# Substitutions in a minibinder against a Halocatena DUF5783 protein

The target is a DUF5783 family protein from Halocatena.

Target sequence: MTEFDPERFEDKYVHYFPELQEAYKRAFETMNEQYDSQLIHAIDQQVLNESEPFYDDGFTIELPEDPTERVSGVVVSDDKVDRVLDRYVTELRRELAAVFDLEPTEDQHEK

Starting binder: SSEEEFEEIMEFMEEILEEAKKIGNDELAEKAERMMENLKKSYKKGFLHSHGLAKFVEKVLELKEELFKESQ

Computed backbone of the complex, before any changes:
Amino acid sequence: MTEFDPERFEDKYVHYFPELQEAYKRAFETMNEQYDSQLIHAIDQQVLNESEPFYDDGFTIELPEDPTERVSGVVVSDDKVDRVLDRYVTELRRELAAVFDLEPTEDQHEK
Amino acid sequence: SSEEEFEEIMEFMEEILEEAKKIGNDELAEKAERMMENLKKSYKKGFLHSHGLAKFVEKVLELKEELFKESQ
């Protein structure tokens, strides 16, 4: 298990690049097993490829502007893309916590 | 290709590392070494794809700019 230091996460591309890559892969695999593969690939490549994780008493994921509008090449409603993207972001936050052996944070309290 | 990207980034970082050592900036040399080791880990796992790679390269360029300012 990699020891997690919030100060080092402020410089995450120096300290934690392999962990970031692993968390993104695990989230992709989990989502790809639960949802339509073409949609998950599109979200991963067209939205999450430009995302940025941050840590402040829990992980958050910064998305590019207009993330739903970036998703193309799939035949689904914008509402469906929004819901699946929200679920994917939740899973990515979970996987980030897992690669650093941290407990799920405040979002788990809200259900 | 991801192999070409990996090799190009590694070569660029090797230059940064050698210059950091030459000017005696141990902190920058350590960062460069750590980033190179981490890039190798991701590449060996087969995960070196576009997730965060652009941000990683931006950080590499920041290190290069730091070297330039110290070497003026």

All structures and binding effects here are computed, and it would take experiments to confirm them.

## Round 1: L39A

L39A, in the binder's second helix, is predicted to destabilize the complex severely. Alanine still touches the target's F17, as leucine does, but probably covers much less of the ring. Binder F47 picks up contacts with target Q21 and E22, while binder K45 loses its salt bridge to E22. The starting sequence remains the working design.

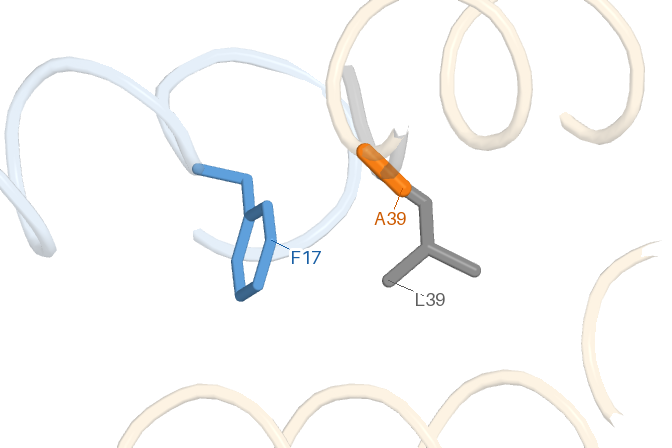
L39A beside target F17, with the old side chain in gray, the new one in orange and the target in blue. Dashes in these pictures mark polar contacts in a single prediction; the text goes by what most predictions agree on, which may be fewer bonds.

## Round 2: K59R

With K59R in the third helix, computed binding goes up. Arginine keeps lysine's salt bridge to target D11 and its contact with V14, and also reaches Y13. Its broad, flat charged group may suit a spot where an acid lies near an aromatic ring. Although binder K45 loses its bridge to target E22, R59 joins the working design.

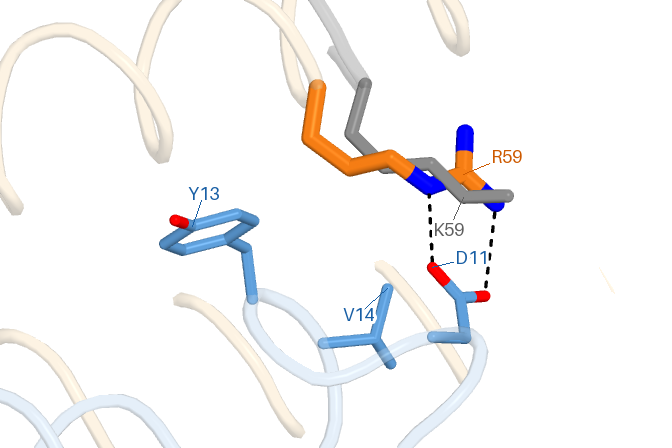
K59R with target D11, Y13 and V14.

## Round 3: K31M

The K31M variant is predicted to bind worse. Both side chains rest against target V14 from the second helix, so the contacts offer little explanation. Lysine pairs with target D11 in the starting model, but that bridge is already absent from the working design. K31 stays.

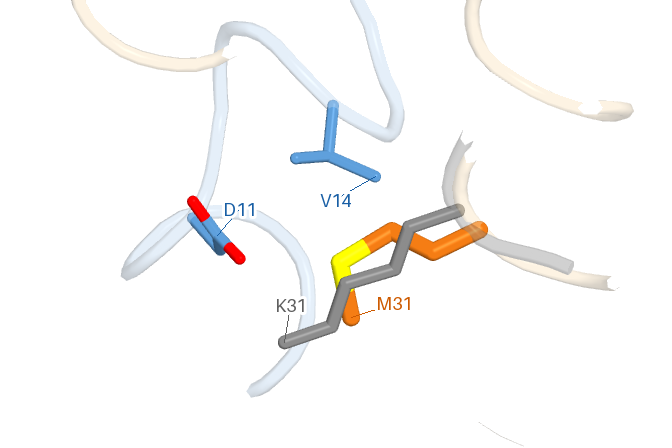
K31M near target D11 and V14.

## Round 4: S42A

S42A leaves computed binding about level. Alanine meets target F17 from the second helix just as serine does, suggesting the hydroxyl is dispensable. Elsewhere, binder K31 regains its bridge to target D11, binder F47 replaces H49 in a backbone hydrogen bond to target Q21, and binder L39 slips off F17. The substitution is not kept.

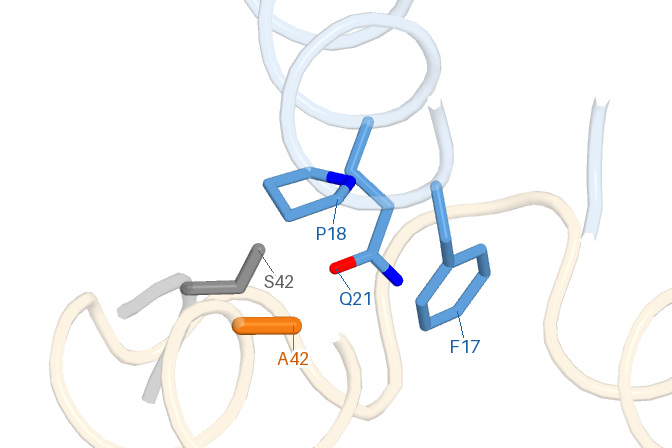
S42A with target F17, P18 and Q21.

## Round 5: R34Y, F56R and R59I

Together, R34Y, F56R and R59I are predicted to bind far more weakly. In the working design, R34 lies against target V14 and H15, F56 against F17, and R59 bridges to D11. The variant has no reliable bound structure, so its contacts are unknown. Putting a charge beside F17 or removing D11's partner could each be costly, but the effects cannot be separated. All three are dropped.

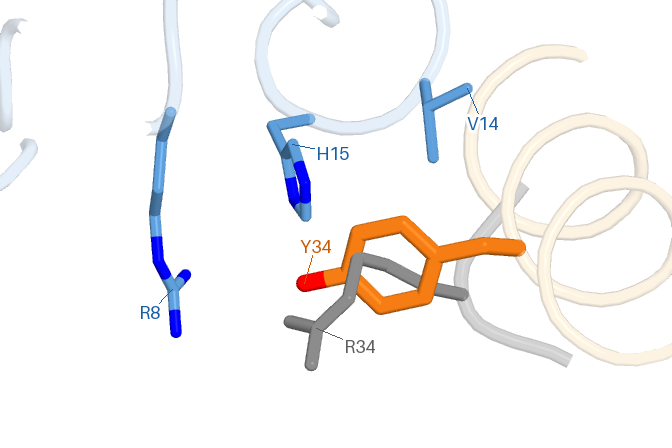
R34Y with target R8, V14 and H15.

## Round 6: M35S

Computed binding falls steeply with M35S. Methionine in the second helix covers target V14, whereas serine sits by F17 and hydrogen-bonds to Q21 in a shifted binding position. Binder K31 and R34 also leave V14, and new contacts, including a salt bridge from binder E27 to target R8, apparently fail to compensate. The long, nonpolar methionine may help hold the helix in register, and it stays.

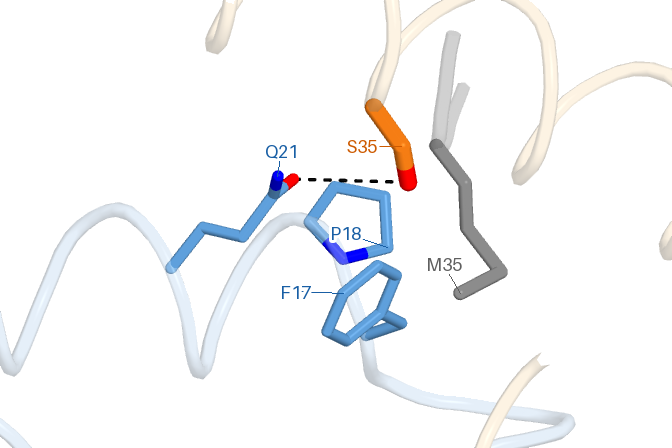
M35S with target F17, P18 and Q21, the old binder overlaid on the new pose.

## Round 7: F56L

F56L is predicted to destabilize the complex. Phenylalanine in the third helix contacts target F17, while leucine touches both F17 and Y13. Reaching another neighbor need not mean a better fit, and a flat ring may simply match F17 more closely. The working design keeps F56.

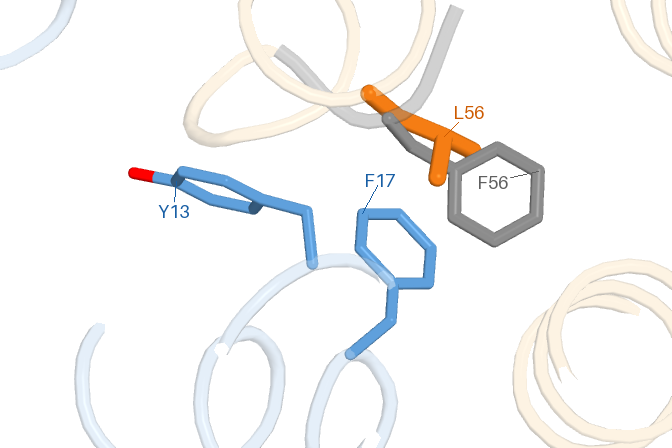
F56L beside target Y13 and F17.

## Round 8: G52L

The binder is predicted to bind more tightly with G52L. Glycine only grazes target Y13, F17 and Q21, whereas leucine nestles against L20, Q21 and Y24. It probably fills an empty, largely nonpolar space, and it also favors a helix more than glycine does. Binder H51 loses contact with target Y24, but L52 is carried forward.

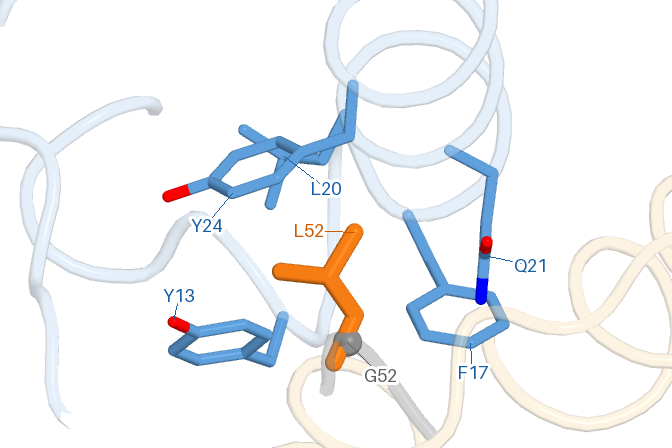
G52L among target Y13, F17, L20, Q21 and Y24.

## Round 9: R34E, L48M and H51Y

The combination of R34E, L48M and H51Y is predicted to stabilize the complex. Binder R34 lies against target V14 and H15; glutamate gives up V14 but forms a salt bridge with R8 and a hydrogen bond with H15. In the binder's loop, M48 takes over leucine's contact with target F17.

Binder H51 touches target N49 and hydrogen-bonds to the backbone of N49 and S51. Tyrosine trades those bonds for one to D44 and spreads its ring across the target's Y24, D44, L48 and N49. Both the charge pairing and the wider coverage are plausible contributors, though no substitution is tested alone. All three enter the working design.

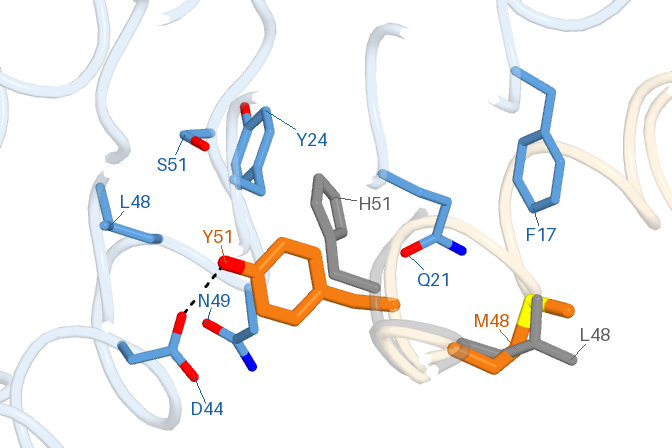
H51Y and L48M with target F17, Q21, Y24, D44, L48, N49 and S51.

## Round 10: N38L

N38L sends computed binding sharply down. Asparagine in the second helix hydrogen-bonds to the backbone of target V14 and touches P18. Leucine keeps only the P18 contact, and binder E34 loses its hold on target R8 and H15. A bulkier, nonpolar group may fit poorly so close to the target's backbone. N38 stays.

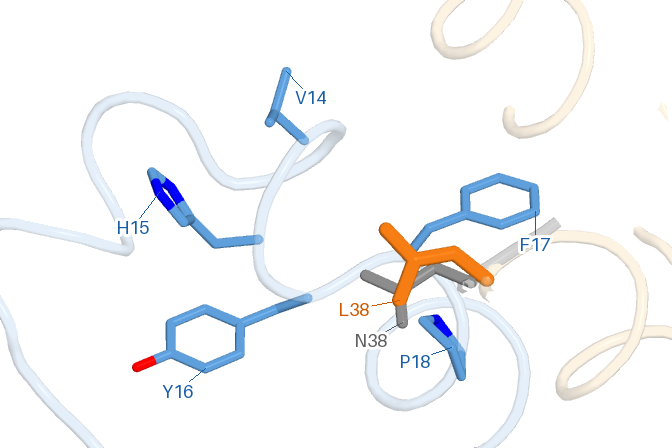
N38L alongside target V14 through P18.

## Round 11: N38G

With N38G, predicted binding is essentially unchanged. Glycine cannot make asparagine's hydrogen bond to target V14 and only brushes F17 and P18. That bond therefore looks dispensable, and leucine's penalty more likely comes from its shape or bulk. The working design retains asparagine.

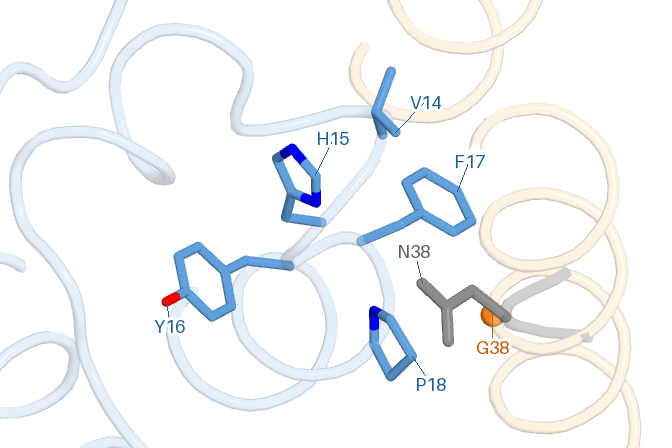
N38G alongside target V14 through P18.

## Round 12: N38Y

N38Y is predicted to bind much worse. Tyrosine leans on target H15 and P18 and lacks the hydrogen bond to V14. Since glycine is tolerated while leucine and tyrosine are not, crowding is the simplest reading. This substitution is also discarded.

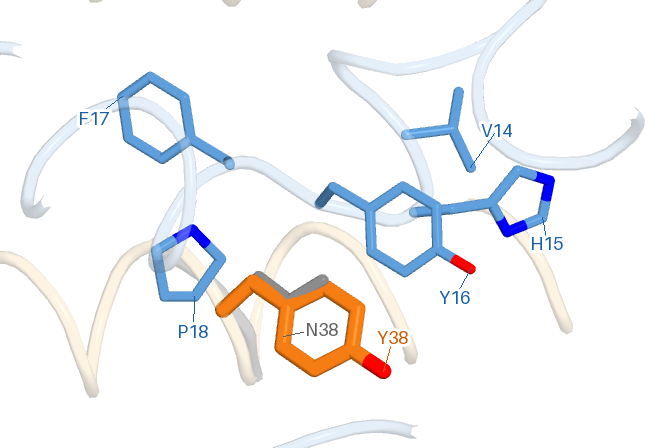
N38Y alongside target V14 through P18.

## Round 13: K31M

K31M, now on the updated working design, makes no clear difference to computed binding. Methionine again preserves lysine's contact with target V14. The contacts do not reveal why the penalty from round 3 disappears, but neither background favors methionine, so K31 remains.

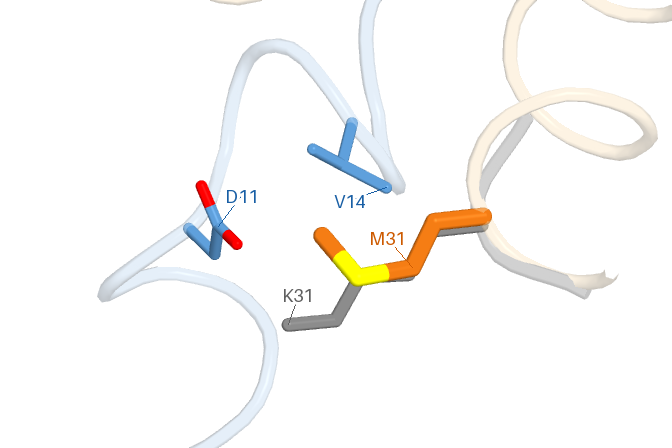
K31M with target D11 and V14.

## Round 14: I9V

Computed binding holds steady with I9V. The position is in the binder's first helix, where neither isoleucine nor valine makes lasting contact with the target. Trimming a methyl group away from the interface would be expected to matter little. I9 is retained.

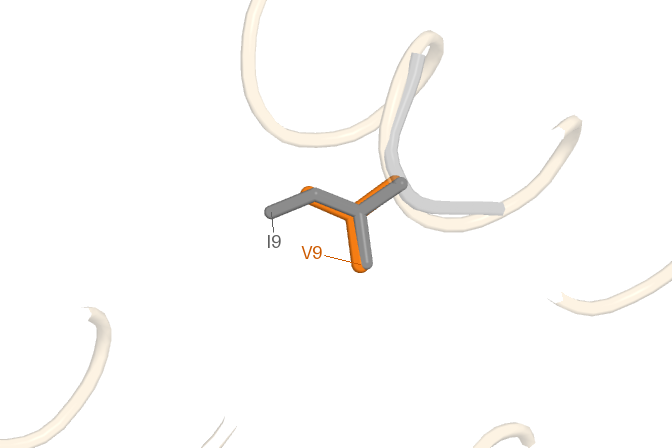
I9V, with no target residue near enough to draw.

## Round 15: M35Q, F47I and K55M

Combining M35Q, F47I and K55M is predicted to destabilize the complex greatly. In the working design, M35 covers target V14 and F47 rests on target K25. Binder K55 touches target Y13, hydrogen-bonds to the backbone of S51 and forms a salt bridge with E52.

The variant cannot be placed on the target with confidence. Methionine lacks the charge to pair with E52, and glutamine makes position 35 polar, but no single substitution can be blamed. None is kept.

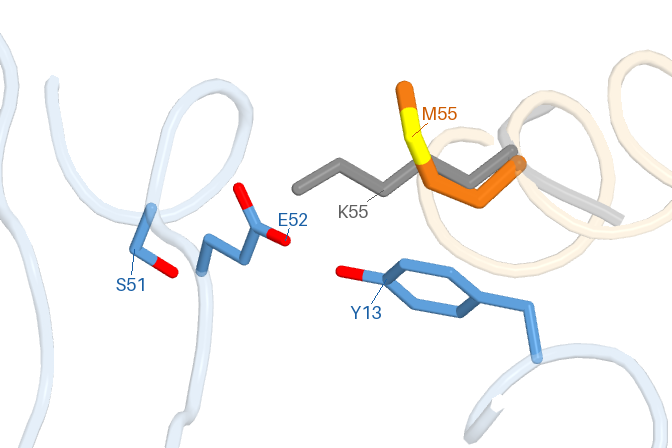
K55M near target Y13, S51 and E52.

## Round 16: L52W

L52W is predicted to bind far more weakly. Tryptophan keeps leucine's contacts with target L20, Q21 and Y24 and extends to Y13, F17 and P53. Binder S42 and F47 also gain contacts with target Q21, and binder R59 with Y13. These additions do not explain the drop, though the large ring may overfill a space that leucine fits. L52 stays.

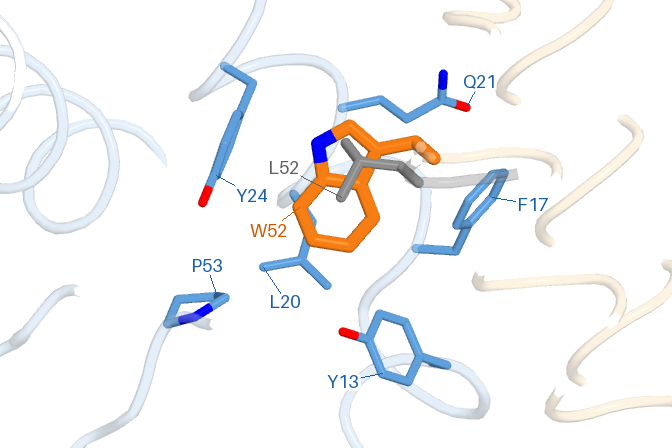
L52W among target Y13, F17, L20, Q21, Y24 and P53.

## The final design

The best design is the one from round 9, carrying R34E, L48M, H51Y, G52L and K59R. It is predicted to bind far better than the starting binder, with a confidently modelled interface.

Final binder: SSEEEFEEIMEFMEEILEEAKKIGNDELAEKAEEMMENLKKSYKKGFMHSYLLAKFVERVLELKEELFKESQ

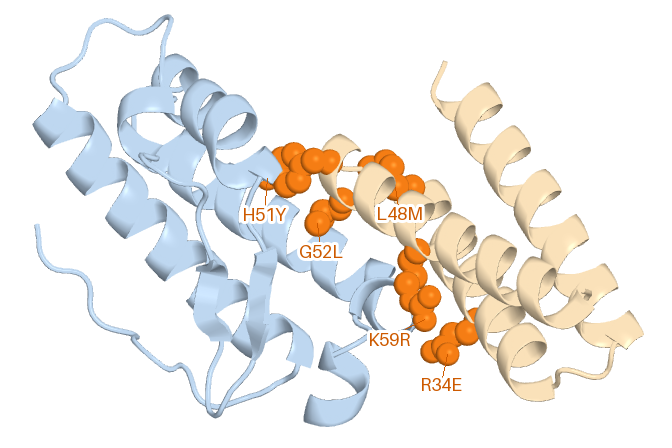
The final complex, with the target in pale blue, the binder in pale orange and the changed side chains as orange spheres.

## What this target wants from a binder

The predictions favor nonpolar cover over the target's V14 and F17, supplied by M35 and F56 along with M48 and L53. They also favor keeping binder L39, even though it does not touch F17 in every model. The space by target L20, Q21 and Y24 suits a medium-sized hydrophobic residue, with leucine at binder position 52 preferred to both glycine and tryptophan.

Around this patch, the models favor complementary polar partners: arginine at 59 for target D11, lysine at 55 for E52, glutamate at 34 for R8 and H15, and tyrosine at 51 for Y24 and D44. Only the arginine is supported by a single substitution; the others rest on combined changes.

The predictions argue against shrinking binder positions 35, 39 or 56, and against bulk at 38, where asparagine or glycine will do. Here, a side chain that fits its space tends to be favored over one that merely touches more of the target.